# Nanobody edits against PPOD1 peroxidase

The target is PPOD1 peroxidase from Acanthamoeba castellanii.

Target sequence: MPKKFTIKTHHGKYLCAEPAHTVVGNRDAAAAWEHREVIKLGGGKVYLKSAHGKYLSAETNGTVVANRDTPKEWETFHVHKLGNKKVHFKTHHGKYLCVEPSGKVIADRAAPKEWETFEFRKTH

Starting nanobody, numbered sequentially along the chain: QVQLVESGGGSVQAGGSLRLSCAASGNTSDIEIMGWFRQGPGKEREGVASINTDDGTTYYTDSVKGRFTISQDNAKNTIYLQMNSLKPEDTAMYFCAGDDLFFDGPLARRSYDYWGRGTQVTVSS

Modelled complex:
């Protein structure tokens, strides 16, 4: 089976891709929708495939959705490891993935701080 | 979890050879990269050599190329560092490192979450 990963926000919640292909960061526990497959592209770059079989995408305006069938540049995330399973995700547009305290997911940050720091873990 | 245990350190004269071993135990089937770091007195821990345990690709810092060889056993839970033509500058505590998530940075300390306690290598002139 392909390896699955959870993404835990700075706020202690899990990133979720919903059946409608929206992406939110408000889940208290990691169930099926909080796991994704990671496809490695080399050079720290990945695609993130949701439990619904769609790829996460960061649009030019920073909107994050999980509705793409075929991954291209906007579905490419660069994973920057910080140690202790912590990472930043940088988009194709040079911005950082962020989850605000409300659970809103947006990729509009030019520089990463706490809200752009995620715990990225394999599940077994 | 993964535990890493080094062995094979010691004292040798310049020009000599040593072979370090690092045995991984625990959930070792998830390990994607293993390597060796070293730290001399008052210095930062620096990457020396690493190996992608899935495909066998090796990486070396420039100062050891041609002198050091990293390898792994058939079960992929033990790595070795053959150190030839040792110099006093190679004197350091050598640490085994590993991680179950390899994306990039094979010689960068922050790419590794699993660490051994280290084994001392001392090269006298």
């Amino acid at each position: 089976m392909p390896k699955k990963f959870t993404i835990k926000t700075h706020h202690g919640k899990y990133l979720c891709a919903e059946p409608a292909h929206t992406v939110v960061g408000n889940r208290d526990a990691a169930a099926a929708w909080e796991h994704r497959e990671v496809i490695k592209l080399g050079g720290g770059k990945v695609y993130l495939k949701s439990a619904h079989g769609k790829y996460l995408s960061a649009e030019t305006n920073g909107t994050v959705v999980a509705n793409r069938d075929t991954p291209k540049e906007w579905e490419t995330f660069h994973v920057h490891k910080l140690g202790n399973k912590k990472v930043h995700f940088k988009t194709h547009h040079g911005k950082y993935l962020c989850v605000e305290p409300s659970g809103k997911v947006i990729a509009d940050r030019a520089a990463p701080k706490e809200w752009e720091t995620f715990e990225f873990r394999k599940t077994h | 979890q993964v535990q890493l245990v080094e062995s094979g350190g010691g004292s040798v004269q310049a020009g000599g050879s040593l072979r370090l071993s690092c045995a991984a135990s625990g959930n070792t089937s998830d390990i994607e990269i293993m390597g060796w770091f070293r730290q001399g007195p008052g210095k930062e821990r620096e990457g020396v050599a690493s190996i992608n345990t899935d495909d066998g690709t090796t990486y070396y810092t420039d100062s050891v190329k041609g002198r050091f060889t990293i390898s792994q056993d058939n079960a992929k839970n033990t790595i070795y560092l053959q150190m030839n033509s040792l110099k006093p500058e190679d004197t350091a505590m050598y640490f085994c490192a590993g991680d179950d998530l390899f994306f990039d940075g094979p010689l960068a300390r922050r790419s590794y979450d699993y660490w051994g306690r280290g084994t001392q290598v001392t090269v006298s002139s």

All structures and outcomes here are computed by a model rather than measured, and real binding may differ.

## N27S and F102M

The nanobody edits N27S in CDR1 and F102M in CDR3 are together predicted to weaken binding. In the starting design, N27 has no stable contact with the target, while the backbone of F102 hydrogen-bonds to target K40. The variant cannot be placed reliably on the target. A flexible methionine may support the loop less well than an aromatic ring, though neither edit is tested alone. The starting design remains the template, the best design so far on which each variant is built.

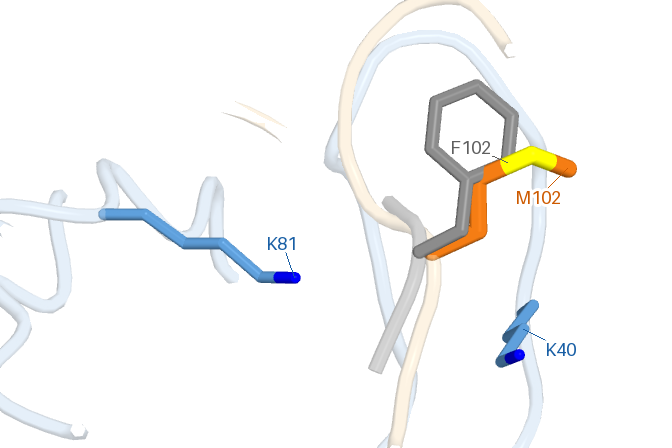
F102M near target K40 and K81, with the old side chain in gray, the new one in orange and target residues in blue. Throughout, dashed lines are the polar contacts of just the one model drawn; only those that persist from model to model count as bonds in the text.

## E32K and L101I

With E32K in CDR1 and L101I in CDR3, the variant ranks worse than the template and is dropped. E32 forms salt bridges with target K40 and K122. L101 lies against target F5 and K122, and its backbone hydrogen-bonds to target K81. The variant's binding mode is uncertain. Putting a positive charge between lysines is the likelier problem, but the isoleucine may contribute.

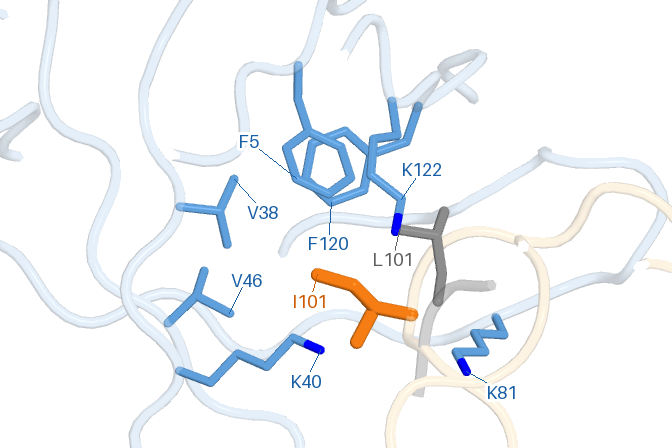
L101I among target F5, K40, K81, F120 and K122.

## D100V

On its own, the CDR3 edit D100V is predicted to impair binding. The template's aspartate makes a salt bridge with target K85 and a backbone hydrogen bond to target K122. With valine, the model finds no dependable arrangement of the complex. This suggests that the position benefits from a carboxylate, since valine offers nothing to the lysine's charge. D100 stays.

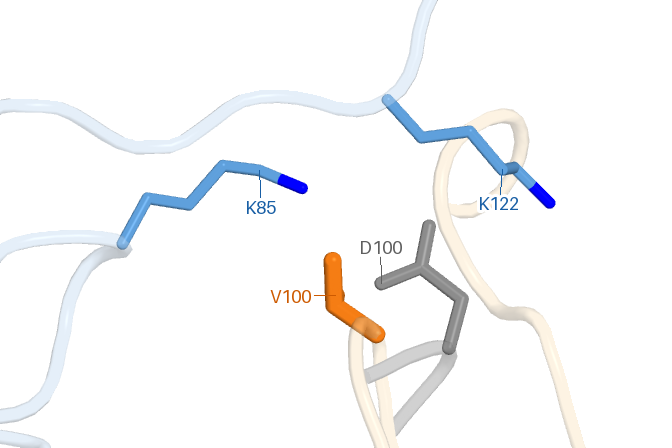
D100V beside target K85 and K122.

## D99A

The D99A variant, edited in CDR3, is superior by the score and becomes the template. D99 forms a salt bridge with target K81, which the small alanine only grazes.

The surrounding contacts rearrange. Binder D30 gains salt bridges with target K85 and R121. Binder D113 loses its hydrogen bonds to the backbone of target N84 and K85 and now pairs with K81, while binder D100 loses its backbone bond to target K122. Removing an aspartate from this crowded acidic cluster may let the others pair more favorably.

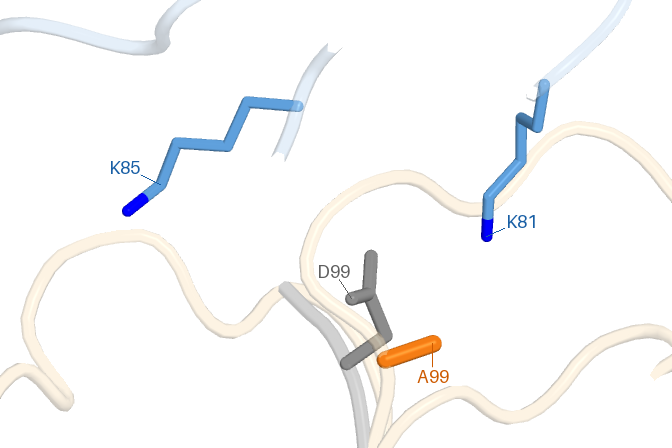
D99A near target K81 and K85.

## S29F and D113F

Combining S29F in CDR1 with D113F in CDR3 is predicted to weaken binding greatly, and the template is unchanged. S29 only brushes target K122, whereas D113 supplies the salt bridge to target K81. The variant has no well-defined position on the target. Losing the charge pair and crowding bulky rings against a polar surface are both plausible causes.

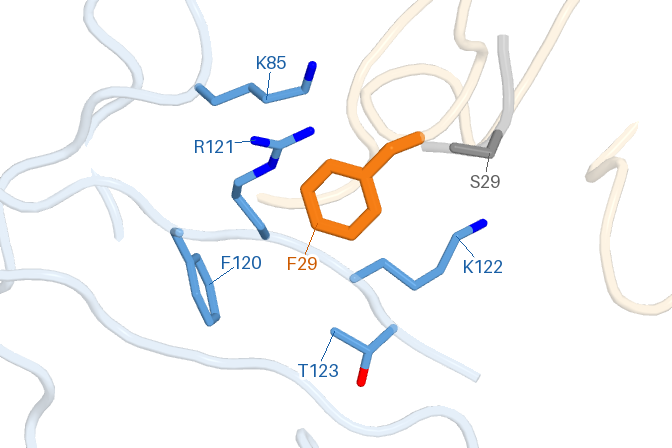
S29F, with the variant laid onto the earlier design's pose, near target K85, F120, R121, K122 and T123.

## F102Y

Adding a hydroxyl to the CDR3 ring through F102Y is predicted to improve binding. Tyrosine keeps the backbone hydrogen bond to target K40 and also rests against that lysine. Binder F103 gives up its own contact with K40 and gains a backbone-to-backbone hydrogen bond with target G44. Binder E32 and L101 lose packing against target K122 and K81, respectively.

A ring with a polar tip suits a lysine's long aliphatic stem and charged end, which may explain the gain. Y102 joins the template.

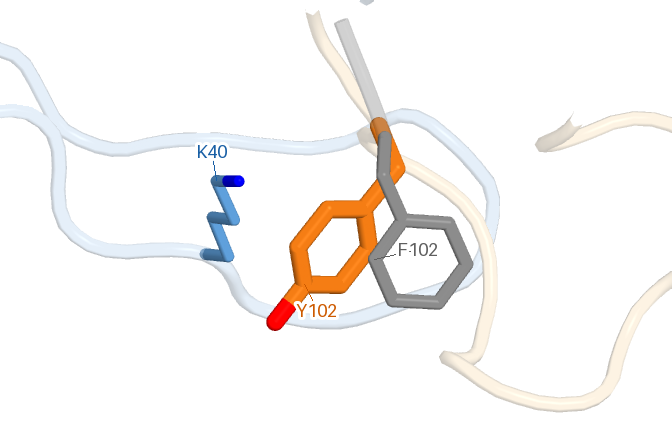
F102Y next to target K40.

## D30S and D100E

The variant carrying D30S in CDR1 and D100E in CDR3 is inferior by the score. D30 makes salt bridges with target K85 and R121 and a hydrogen bond to target H124. Serine loses these and has only marginal contact with target K122. At position 100, glutamate forms a salt bridge with K85, where the template's aspartate currently just packs. That pairing apparently cannot make up for the lost D30 network, and neither edit is kept.

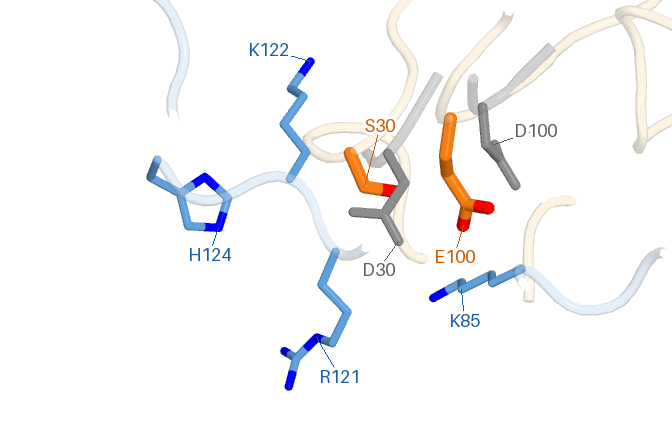
D30S and D100E with target K85, R121, K122 and H124.

## L101D and D104L

Two CDR3 edits, L101D and D104L, give a variant that ranks far worse than the template. L101 sits against target F5 and F120, and D104 hydrogen-bonds to the backbone of target G44. No reliable complex is predicted after the change. The edits put a charge against aromatic rings and a hydrocarbon where a hydrogen bond is made, so either could be responsible. Both are discarded.

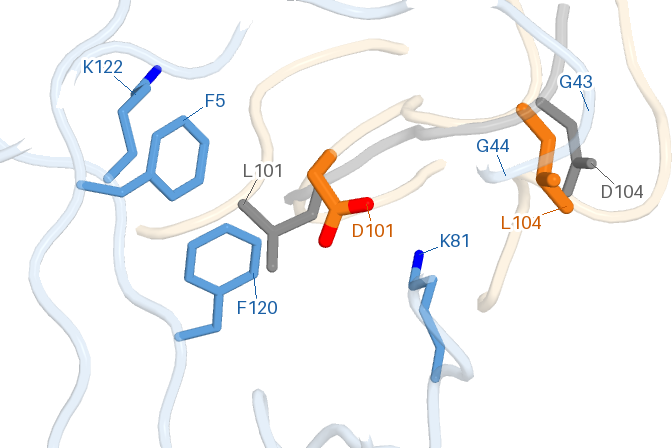
L101D and D104L with target F5, G43, G44, K81 and F120.

## L101V and S111D

Together, L101V and S111D in CDR3 are predicted to strengthen binding by a large margin, and both enter the template. Like leucine, valine contacts target F5 and F120 and makes a backbone hydrogen bond to target K81. D111 likewise keeps the serine's backbone bond to K81.

The gains appear elsewhere: binder S29 and D30 make new contacts with target H124, and binder D104 forms a backbone-to-backbone hydrogen bond with target G43. A smaller hydrophobe may seat the loop better, and extra negative charge may suit this basic surface. The contacts do not reveal which edit matters more.

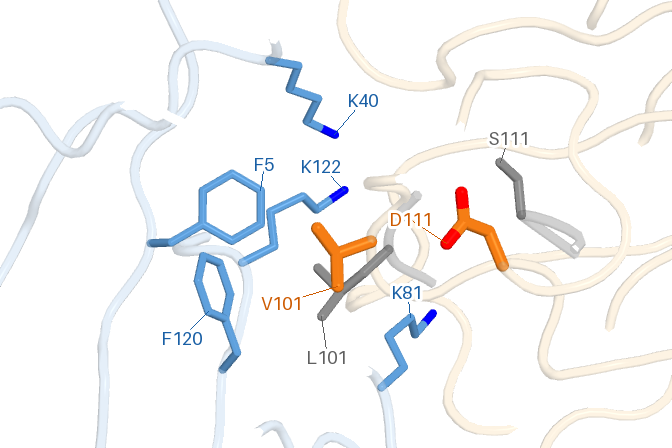
L101V and S111D with target F5, K40, K81, F120 and K122.

## A99T and D100T

Placing threonines in CDR3 with A99T and D100T is predicted to impair binding severely. T99 gains a hydrogen bond to target K81, which alanine hardly reaches. However, T100 loses the salt bridge that D100 makes with target K85 in this template, and only skims target F5, K85 and K122. Binder D30 also loses its contacts with target H124 and its packing against K85. As with D100V, removing the carboxylate is a likely cause, though T99 may share the blame. The template keeps A99 and D100.

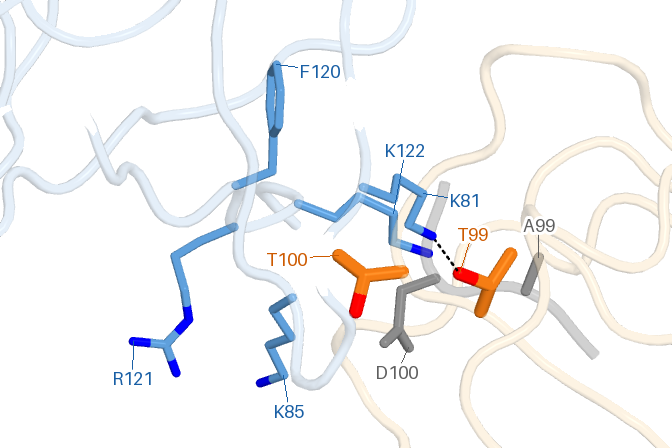
A99T and D100T near target K81, K85, F120, R121 and K122.

## E32D

Shortening a CDR1 acid with E32D yields a variant that ranks worse, so E32 is retained. Aspartate preserves the salt bridge with target K40 and adds a salt bridge, a backbone hydrogen bond and packing with target K3. Binder N52 also bonds to K3. Meanwhile, binder D30 loses packing against target H124, and binder D54 against target K122. The contacts do not clearly explain the result, although the shorter side chain may pull the loops toward K3 at a cost elsewhere.

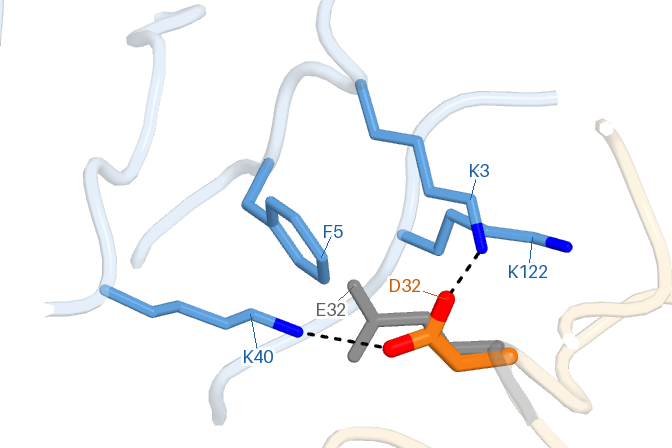
E32D among target K3, F5, K40 and K122.

## F103T and D104N

The CDR3 pair F103T and D104N is superior by the score and is carried into the template. Threonine keeps the backbone hydrogen bond with target G44 and the packing against G44, V46 and V79, but lacks the phenylalanine's reach to target K81 and F120. N104 still hydrogen-bonds to the G44 backbone, and it lies against target G43 instead of bonding to it.

Binder V101 now packs against K81 and binder Y114 hydrogen-bonds to target K85, while binder D30 loses packing against target H124. A compact residue at 103 may let its neighbors settle closer, but its effect cannot be separated from that of D104N.

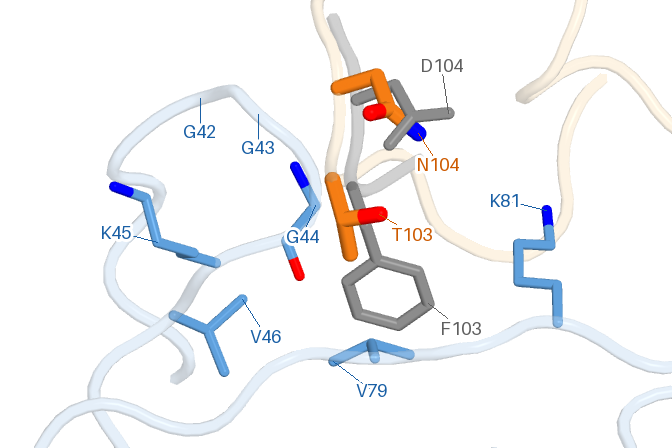
F103T and D104N beside target G43, G44, V46, V79 and K81.

## E32Q and T103L

E32Q in CDR1, paired with T103L in CDR3, is predicted to weaken binding. Glutamine reduces the salt bridge with target K40 to a hydrogen bond and loses the glutamate's contact with target F5. Leucine keeps the backbone bond to target G44 and touches target K81 instead of V46, while binder V101 loses contact with target F120. Both the missing charge and the added bulk could matter, and the template stays as it is.

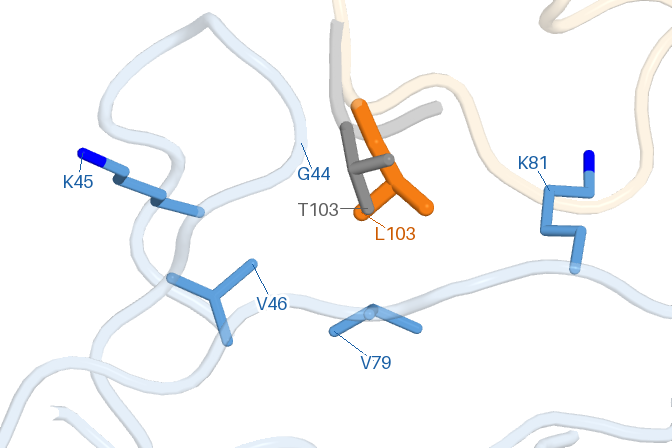
T103L with target G44, V46, V79 and K81.

## D111E

Lengthening a CDR3 side chain with D111E makes the variant far inferior by the score. D111 hydrogen-bonds to target K81 through its backbone, and with glutamate the model cannot settle on a binding mode. Because the charge is the same, size or loop geometry is the probable cause. Serine and aspartate, both short, each support this backbone contact. D111 remains.

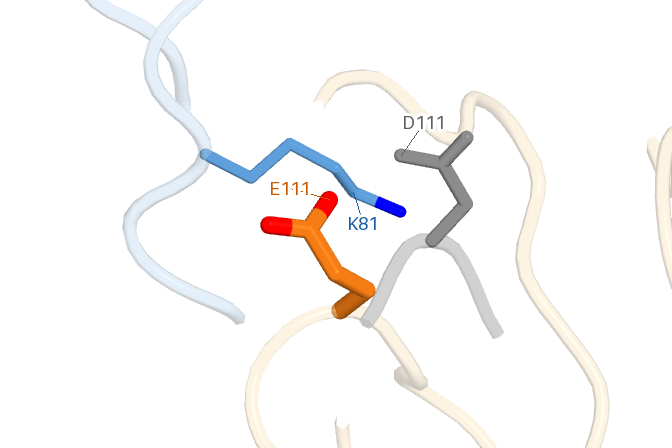
D111E near target K81.

## D54V and T103Y

A variant with D54V in CDR2 and T103Y in CDR3 ranks far worse and is set aside. D54 lies against target K3 and K122 and forms a salt bridge with the latter, whereas valine makes no lasting contact. Tyrosine keeps the threonine's contacts and extends to target K81 and F120, much as phenylalanine does.

The nanobody shifts on the target: binder S29 loses its backbone bond to K122, and binder D30 loses its salt bridge with target R121. The shift could stem from the lost D54 anchor, the larger ring or both.

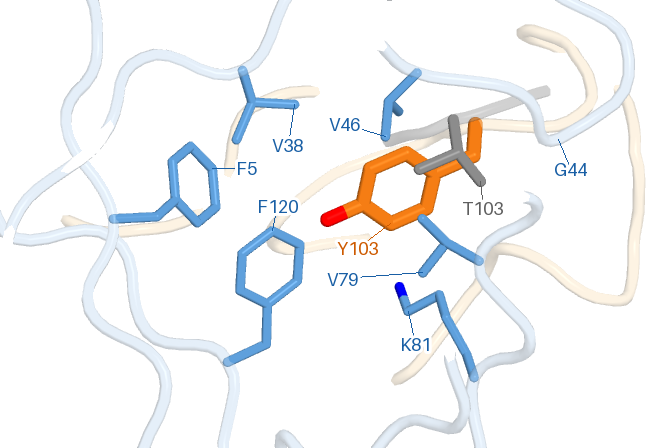
T103Y among target G44, V46, V79, K81 and F120.

## Y102H and D113W

Introducing Y102H and D113W into CDR3 is predicted to impair binding greatly, so neither is adopted. In the template, Y102 rests against target K40 and bonds to it through the backbone, while D113 pairs with target K81. The variant's placement on the target is unresolved. As with D113F, replacing that acid with a large ring is a plausible cause, but histidine may also cover K40 less well than tyrosine.

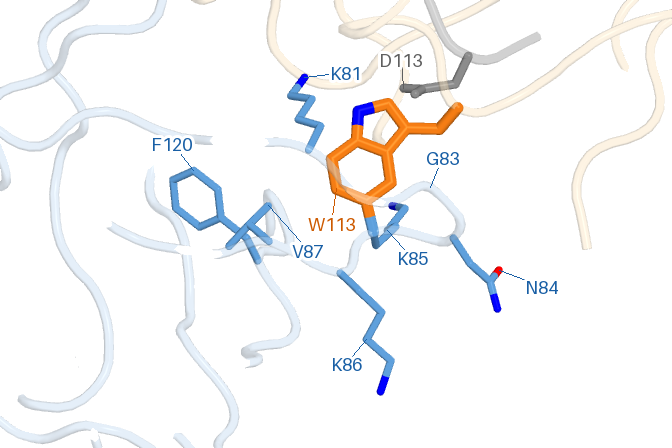
D113W near target K81, G83, N84, K85 and F120.

## The best design

The best design carries D99A, L101V, F102Y, F103T, D104N and S111D, all in CDR3. It ranks far better than the starting nanobody, and its interface is predicted with confidence.

Final sequence: QVQLVESGGGSVQAGGSLRLSCAASGNTSDIEIMGWFRQGPGKEREGVASINTDDGTTYYTDSVKGRFTISQDNAKNTIYLQMNSLKPEDTAMYFCAGADVYTNGPLARRDYDYWGRGTQVTVSS

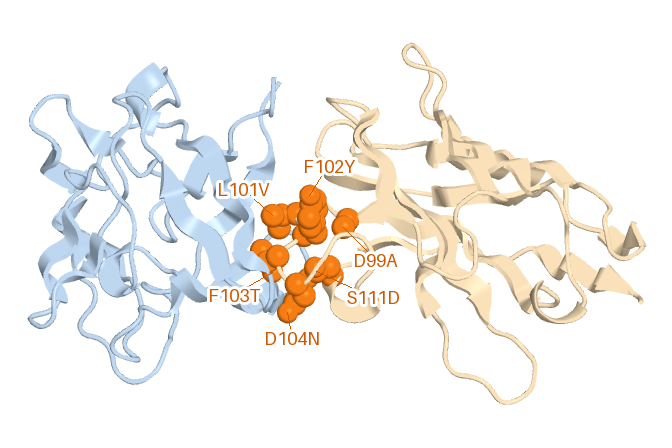
The whole final complex, with the target in pale blue, the binder in pale orange and the side chains that differ from the start as orange spheres.

## What the target favors

The predictions favor acidic side chains facing the target's lysines and arginine. Binder D30 pairs with target K85 and R121, E32 with K40, D54 with K122, D100 with K85 and D113 with K81. Placement and length matter as well as charge: glutamate is preferred to aspartate at 32, aspartate to glutamate at 111, and alanine to aspartate at 99.

In the middle of CDR3, they favor a compact hydrophobe at 101 against target F5 and F120, tyrosine at 102 along K40, and threonine at 103 against V46 and V79, with asparagine at 104 bonding to the G44 backbone. The choices at 101, 103 and 104 rest on paired edits. Backbone hydrogen bonds to target K40, G44, K81 and K122 complete the modelled interface.

The predictions argue against neutralizing or reversing the paired acids, putting a charge at 101, or adding bulk at 111 or 113, although several of these changes are seen only in combination. Extra contacts at an edited residue do not guarantee a better design, because its neighbors can lose theirs.